# Reading a nanobody interface, side chain by side chain

Our target was an Ig-like domain of human Obscurin-like protein 1.

Here is its sequence: LALETTPSPLCVAPGEPVVLSCELSRAGAPVVWSHNGRPVQEGEGLELHAEGPRRVLCIQAAGPAHAGLYTCQSGAAPGAPSLSFTVQ

And here is the starting nanobody, numbered sequentially along the chain: EVQLVESGGGLVQAGGSLRLFCAASGFTVSSSWMAWLRQAPGKRREWVADIDRDGNINYADSVKDRFTISRDNAKNTVSLQMNSLKPEDTAIYFCAKINANSGSTRGLLVRFGAYWGQGTQVTVSS

The predicted pose of the binder on its target:
């Protein structure tokens, strides 16, 4: 997992799509997405994709419930490398 | 409410120039990743040019050195200067706001990660 400093928050209006991605150093490695500390589940306009070394979270139409901190973590172990994104 | 309104399209002969404008409201273009997309009849929407939140600019190979994207922070607008136009540039051009953290997903951004306006028609005759 290639880690970066936390990027600037994405300012998103209601109804707009959002695409979050992180890139792994190994294409087959699993990743765990979380939102405000809880595991993300697909459904209702939220999709998870894997494209080679990329792991992608797509929100088709953002609402107030989509605001917050998203984390892409390489593996489920505590302390595993992770990358975070803020959606406002 | 976010709104994007494109203008400046029209009919032009090959070799000519047009300048497209995108008026944005409900957000600030200076801190936003903005893009121009286009869709020709019967074809998929394609990425043309973008300017990211840091001011970095990217162009599709088919328009590089002919098109220039810019934004005017005081007017809250984005422009696309199109020079040396070819018939294959004929399309509806859309201004888009990109809500993404990375440009490496541009294929998905065309499908999911952009909010765009109604578009402006550009027709280039031979």

Every structure and outcome that follows was predicted by computer, and none was tested experimentally.

## Mutant 1: p.Ser104Asp/p.Leu108Arg

Incorporating p.Ser104Asp/p.Leu108Arg was predicted to reduce affinity sharply relative to the starting design. Both positions lay in the binder's CDR3 loop, where the backbone of Ser104 had hydrogen-bonded to target Arg54 and Leu108 had rested against target Val56. The mutant could not be placed reliably on the target. A charged arginine may have been a poor partner for valine, but we could not separate the two substitutions.

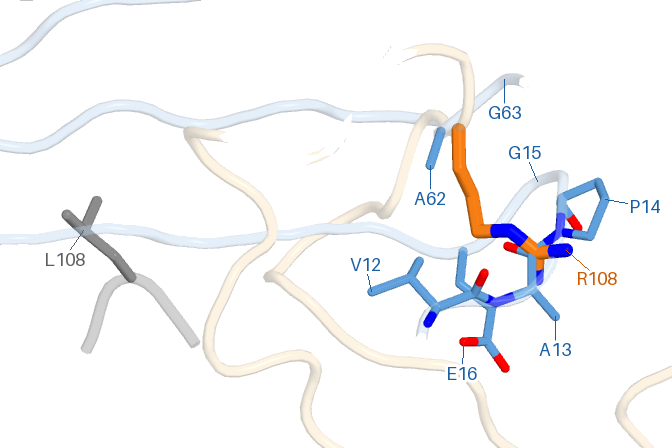
The p.Leu108Arg substitution overlaid on the earlier pose, with the old side chain gray, the new one orange, and target residues, including Pro14, Glu16 and Ala62, blue. Each close-up shows one of several predicted models, with close polar atoms joined by dashes; the discussion ignores those that don't recur across predictions.

## Mutant 2: p.Asn99Phe

With the binder bearing p.Asn99Phe, the predicted complex was far looser than with the best design so far. Asn99, in CDR3, had been a busy residue: it lay against target Val12 and Val18, hydrogen-bonded to Glu16 and the backbone of Pro17, and paired its own backbone with that of Val19. No dependable pose emerged with phenylalanine, whose ring was probably too bulky here and could not replace the amide's hydrogen bonds.

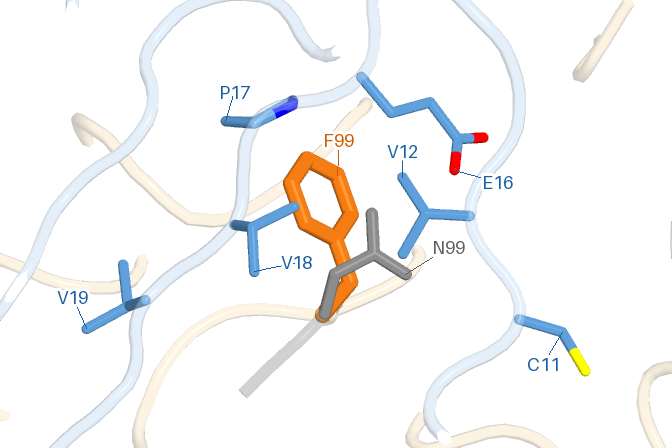
The p.Asn99Phe substitution overlaid on the earlier pose, beside target Val12, Glu16, Pro17 and Val18.

## Mutant 3: p.Asn99Gln

There was reason to expect that p.Asn99Gln made binding weaker. Glutamine kept the amide and added just one methylene group, yet its binding arrangement was uncertain. Presumably the amide had to sit at a particular distance from the binder's backbone to fit beside target Pro17 and Val18.

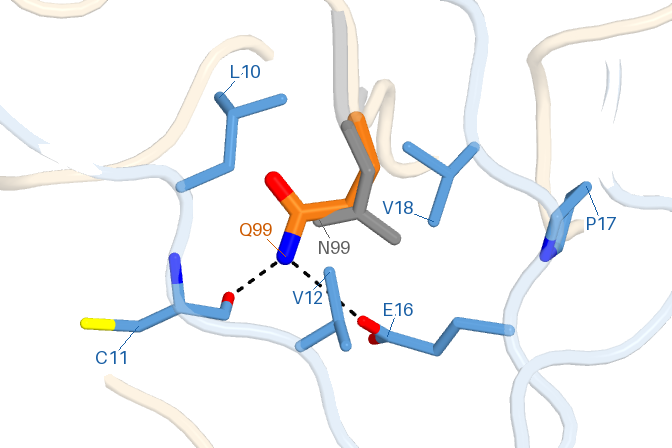
The p.Asn99Gln substitution, with target Val12, Glu16, Pro17 and Val18.

## Mutant 4: p.Thr105Gly

When p.Thr105Gly was introduced, the computed verdict for binding was severe impairment. The binder's Thr105 had leaned on Arg54, in a strand of the target, and with glycine no convincing complex was found. Removing the side chain may have both cost that contact and made CDR3 too flexible.

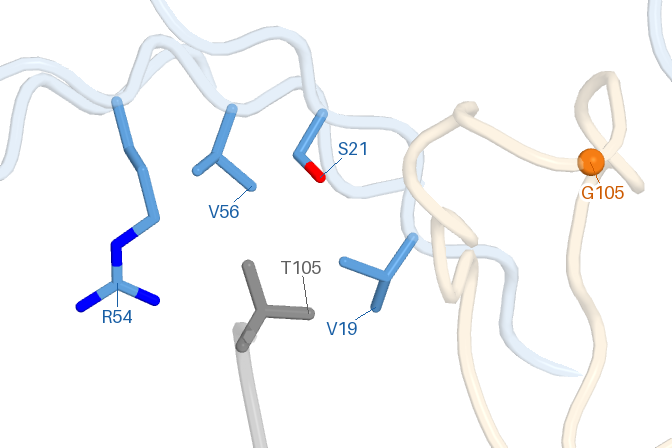
The p.Thr105Gly substitution overlaid on the earlier pose, near target Arg54 and Val56.

## Mutant 5: p.Lys97Glu

For p.Lys97Glu, the predicted result for binding was a large loss relative to the best design so far. Lys97, at the start of CDR3, had formed a salt bridge with target Glu16 and a hydrogen bond to the backbone of target Cys11. The mutant gave no trustworthy pose, but the chemistry suggested a reason: a negative charge would now have faced another negative charge.

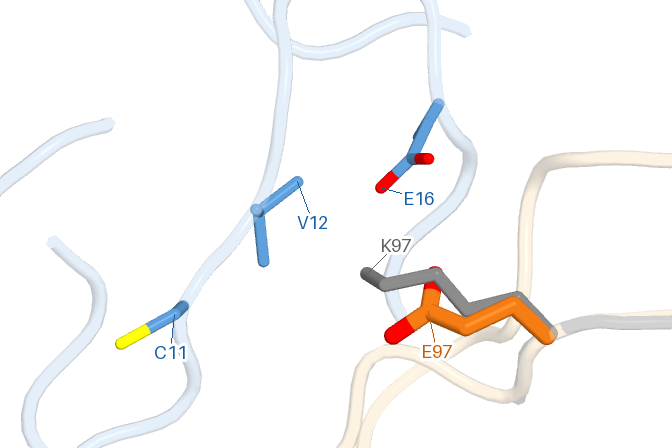
The p.Lys97Glu substitution overlaid on the earlier pose, with target Cys11, Val12 and Glu16.

## Mutant 6: p.Asn99Gly

Incorporating p.Asn99Gly was predicted to reduce affinity. Glycine could in principle still pair with the backbone of target Val19, but it had no side chain to lay against Val12 and Val18. That missing support was a plausible cause, although the mutant's placement was too uncertain to show it.

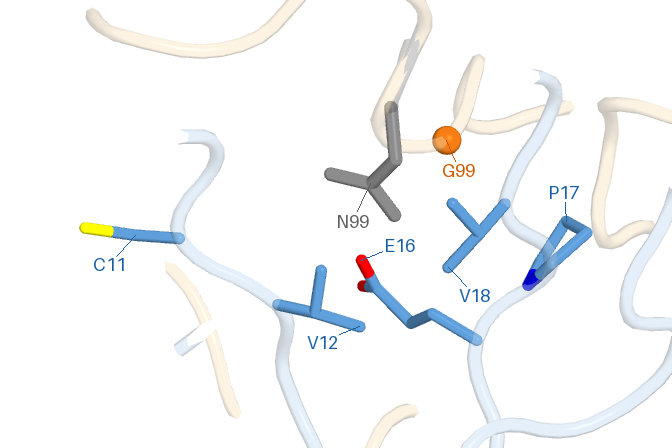
The p.Asn99Gly substitution, next to target Val12, Glu16 and Val18.

## Mutant 7: p.Asn99Asp

The modelled complex bearing p.Asn99Asp was likely much looser than with the best design so far, and it had no well-defined pose. Aspartate has nearly the shape of asparagine, but it is negative and its side chain cannot donate a hydrogen bond. It probably suited neither target Glu16 nor the backbone carbonyl of target Pro17.

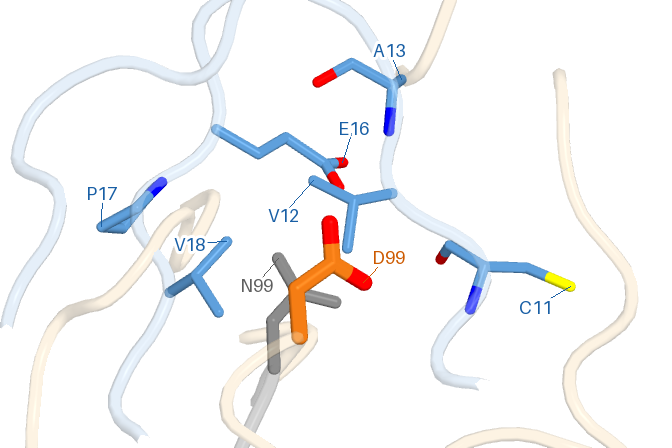
The p.Asn99Asp substitution overlaid on the earlier pose, beside target Val12, Glu16 and Pro17.

## Mutant 8: p.Asn101Tyr

There was reason to expect that p.Asn101Tyr made binding much weaker. The binder's Asn101 had run along a target strand, hydrogen-bonding to the backbones of Val19 and Ser21 while touching target Leu20 and Phe85. With tyrosine, the binder found no reliable position, perhaps because so large a ring kept the two backbones apart.

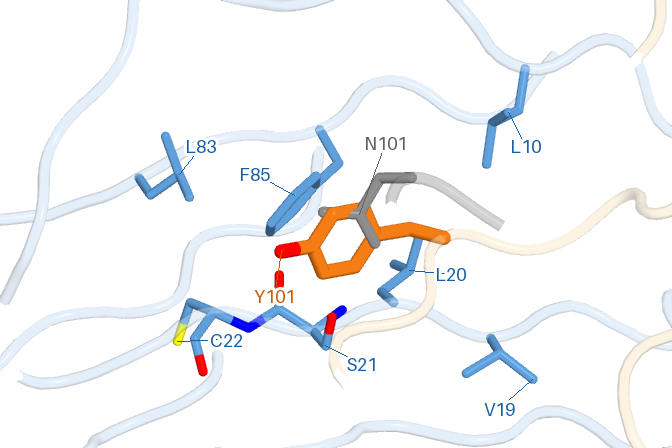
The p.Asn101Tyr substitution overlaid on the earlier pose, with target Val19, Leu20, Ser21 and Phe85.

## Mutant 9: p.Ser102Asn/p.Ala114Ser

When p.Ser102Asn/p.Ala114Ser was introduced, the computed verdict for binding was improvement. Both CDR3 positions sat at the fringe of the interface. Binder residue 102 went from grazing target Ser21 to grazing target Glu4, while residue 114 only brushed target Pro17, before and after. Those contacts did not explain the gain, and neither substitution could claim it alone. Both were carried forward in the new best design so far.

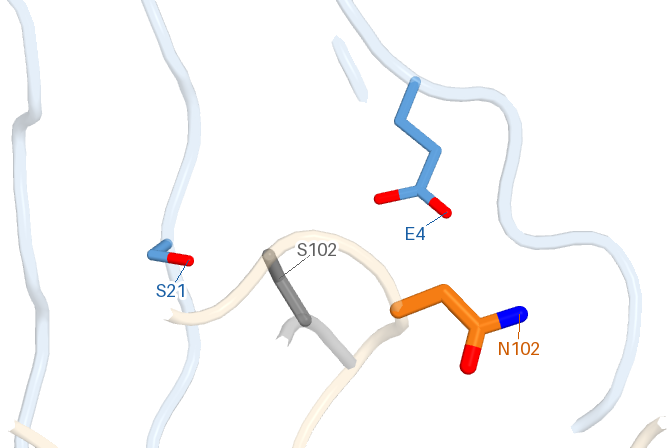
The p.Ser102Asn substitution, with target Glu4 and Ser21.

## Mutant 10: p.Lys97Pro/p.Tyr115Phe

Binding was next examined for p.Lys97Pro/p.Tyr115Phe, and the prediction was a heavy loss relative to the best design so far. Both binder residues had contacted target Glu16, and the mutant yielded no credible pose. Proline removed the charge behind the salt bridge and constrained the backbone, while phenylalanine removed only a hydroxyl. The proline looked the likelier cause, though it was not tested alone.

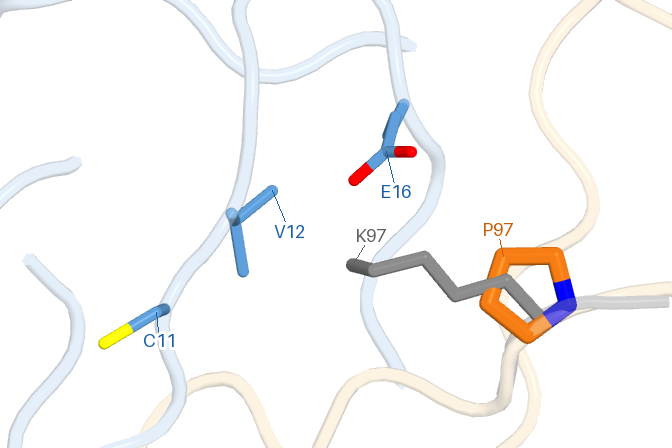
The p.Lys97Pro substitution overlaid on the earlier pose, near target Cys11, Val12 and Glu16.

## Mutant 11: p.Ser104Leu

Incorporating p.Ser104Leu was predicted to boost affinity. In the best design so far, the binder's Ser104 had hydrogen-bonded to target Ser21, and leucine packed against that residue instead. The rest of the loop adjusted: binder Asn101 traded target Phe85 for Leu20, binder Asn99 lost its hydrogen bond to target Glu16, and binder Leu108 left target Val56. A larger, nonpolar side chain apparently outweighed those losses, and the leucine was carried forward.

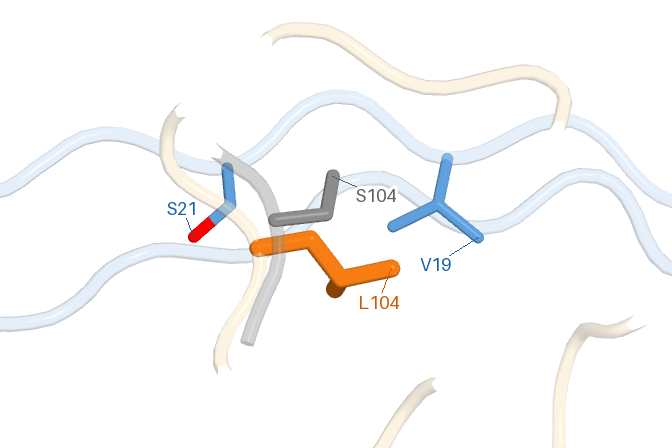
The p.Ser104Leu substitution, beside target Val19 and Ser21.

## Mutant 12: p.Leu104Ile

With the binder bearing p.Leu104Ile, the predicted complex was tighter than with the best design so far. Yet isoleucine only skimmed target Ser21, where leucine had packed, so direct contact did not account for the gain. Isoleucine is also nonpolar but branches closer to the backbone, which may have steadied the loop. This mutant became the best design so far.

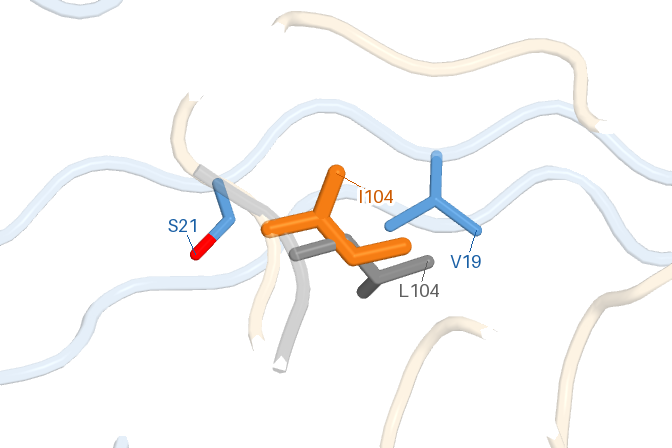
The p.Leu104Ile substitution, beside target Val19 and Ser21.

## Mutant 13: p.Lys97Arg

There was reason to expect that p.Lys97Arg made binding neither stronger nor weaker. Arginine kept the salt bridge to target Glu16 and the hydrogen bond to the backbone of target Cys11. Elsewhere, binder Ile104 gained packing against target Ser21, and binder Ser114 lost the packing it had by then acquired against target Glu16 and Pro17. Either positive side chain seemed to serve, and the lysine stayed.

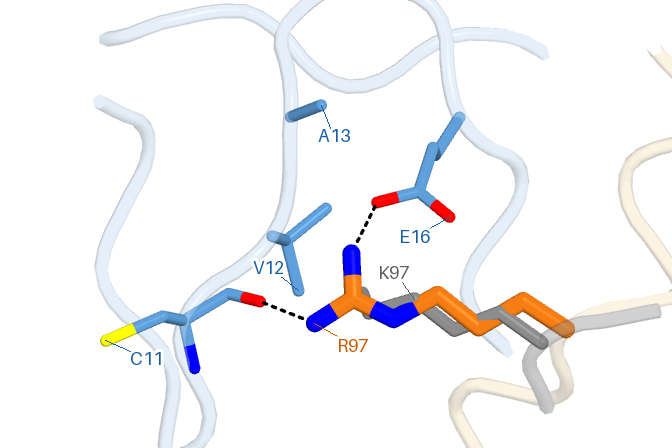
The p.Lys97Arg substitution, with target Cys11, Val12, Ala13 and Glu16.

## Mutant 14: p.Phe112Met/p.Gly113Arg

When p.Phe112Met/p.Gly113Arg was introduced, the computed verdict for binding was major impairment. In CDR3, Phe112 had covered target Pro17, Val19 and Cys58, while Gly113 had scarcely reached Pro17. The mutant's pose was unresolved. Methionine may have covered that nonpolar patch less well, or arginine may have strained a loop that relied on glycine, and we could not tell which.

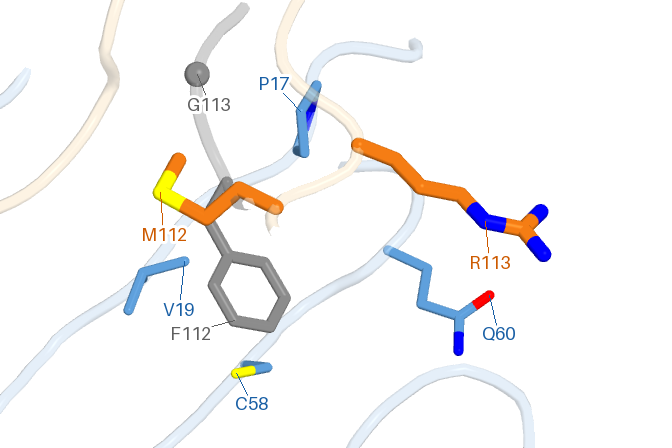
The p.Phe112Met/p.Gly113Arg substitutions, with target Pro17, Val19, Cys58 and Gln60.

## Mutant 15: p.Asn99Ser

For p.Asn99Ser, the predicted result for binding was a large loss relative to the best design so far. Serine kept the backbone pairing with target Val19 and the contact with Val18, and even hydrogen-bonded to Glu16. However, it no longer reached target Val12 or the backbone of Pro17. Binder Asn101 regained target Phe85, but binder Ser114 lost its hold on target Glu16 and Pro17. Taken with the other substitutions at position 99, this suggested that both the length and the amide of asparagine mattered.

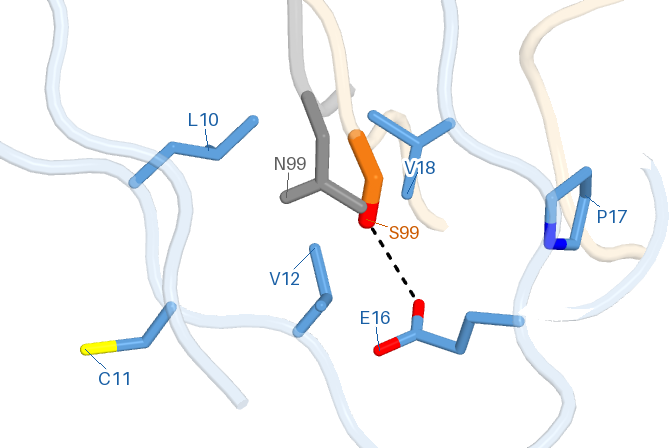
The p.Asn99Ser substitution, next to target Val12, Glu16, Pro17 and Val18.

## Mutant 16: p.Ser114Lys

Incorporating p.Ser114Lys was predicted to reduce affinity greatly. The binder's Ser114 had hydrogen-bonded to target Glu16 and nestled against both Glu16 and Pro17. You might have expected a salt bridge from lysine, but it touched only Pro17. Binder Asn99, Ile104 and Phe112 picked up contacts with target Glu16, Ser21 and His49, respectively, while binder Arg53 and Asn101 lost their packing against target Leu10 and Leu20. Lysine was probably too long to engage Glu16 from here.

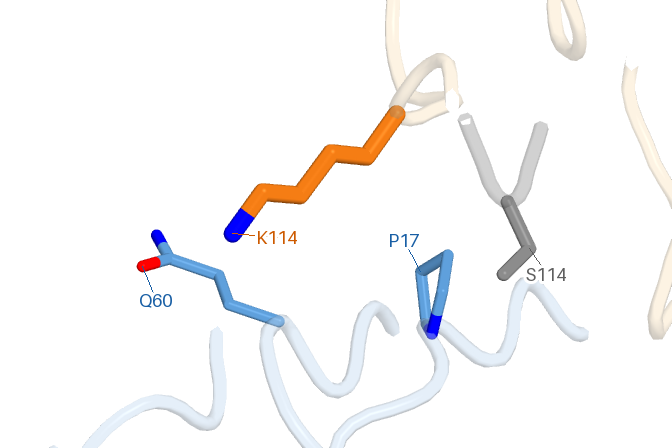
The p.Ser114Lys substitution, with the old binder overlaid on the new pose, near target Pro17 and Gln60.

## Mutant 17: p.Ala100Ser

The modelled complex bearing p.Ala100Ser was likely looser than with the best design so far. Like the alanine at this CDR3 position, serine sat against target Val19, and it added a hydrogen bond to that residue's backbone. Binder Asn99 also recovered its bond to target Glu16, so the contacts left the loss unexplained. Perhaps taking a hydroxyl out of water cost more than the new bonds repaid.

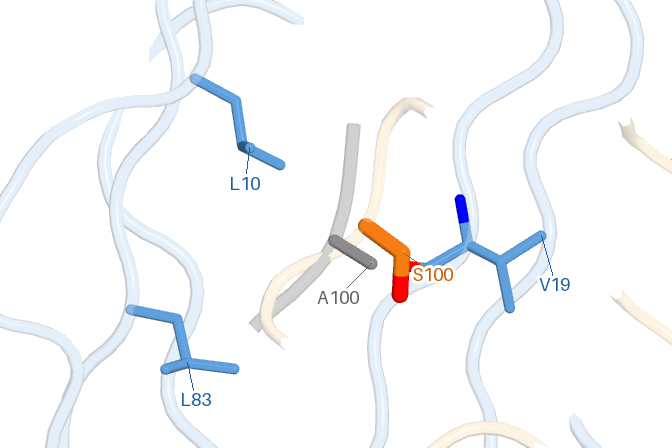
The p.Ala100Ser substitution, with target Leu10, Val19 and Leu83.

## Mutant 18: p.Ala100Leu/p.Phe112Val

There was reason to expect that p.Ala100Leu/p.Phe112Val made binding far weaker. The binder's Ala100 and Phe112 had both touched target Val19, and enlarging one while shrinking the other left no reliable pose. Leucine may have crowded the paired backbones, and valine may have left the nonpolar patch exposed, but neither effect was isolated.

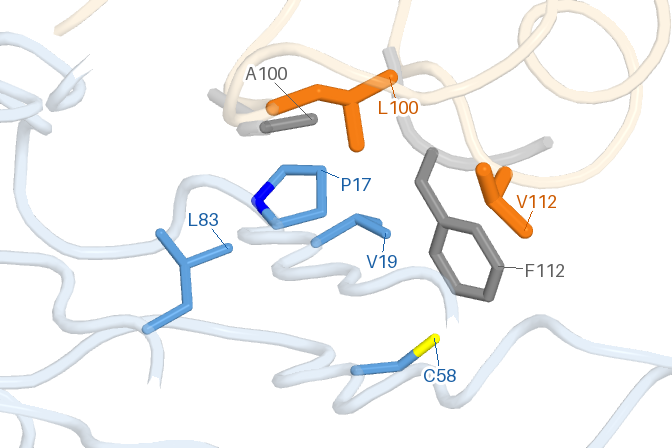
The p.Ala100Leu/p.Phe112Val substitutions, with target Pro17, Val19, Cys58 and Leu83.

## What the predictions favored

The best design overall was mutant 12, which carried p.Ser102Asn/p.Ser104Ile/p.Ala114Ser relative to the starting nanobody and was predicted to bind far better.

Here is its sequence: EVQLVESGGGLVQAGGSLRLFCAASGFTVSSSWMAWLRQAPGKRREWVADIDRDGNINYADSVKDRFTISRDNAKNTVSLQMNSLKPEDTAIYFCAKINANNGITRGLLVRFGSYWGQGTQVTVSS

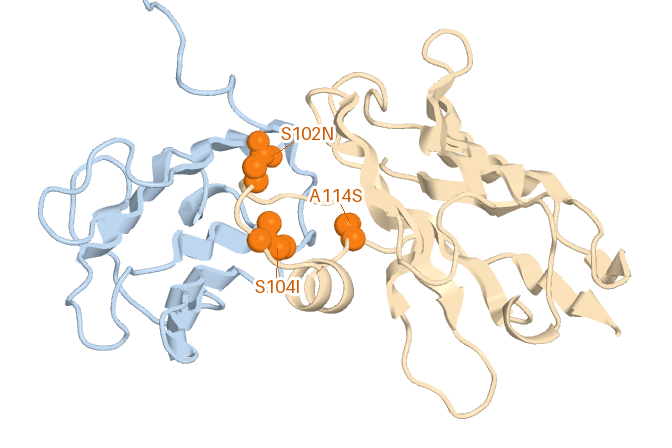
The whole final complex, with the target pale blue, the binder pale orange, and the side chains that differ from the start as orange spheres.

So what did this target want? The predictions favored a CDR3 lying along the target strand around Val19, held backbone to backbone through binder Asn99 and Asn101. Asparagine beat every alternative tried at 99, and alanine did better than serine at 100. Target Glu16 was best met by a positive side chain at binder position 97, either lysine or arginine, and a small hydrogen-bonding serine at 114.

Around that core, the favored design laid its aromatic Phe112 over target Pro17, Val19 and Cys58, its Thr105 against target Arg54, and its Leu108 against target Val56, while its Arg111 formed a salt bridge with target Glu51. Binder position 104 preferred a nonpolar side chain, with isoleucine ahead of leucine. The evidence at 102, 108 and 112 was less direct, since they changed only in double substitutions, and 111 was never varied.

Finally, the predictions argued against a negative charge at binder positions 97 or 99, a bulky ring at 99 or 101, glycine at 99 or 105, and a long lysine at 114.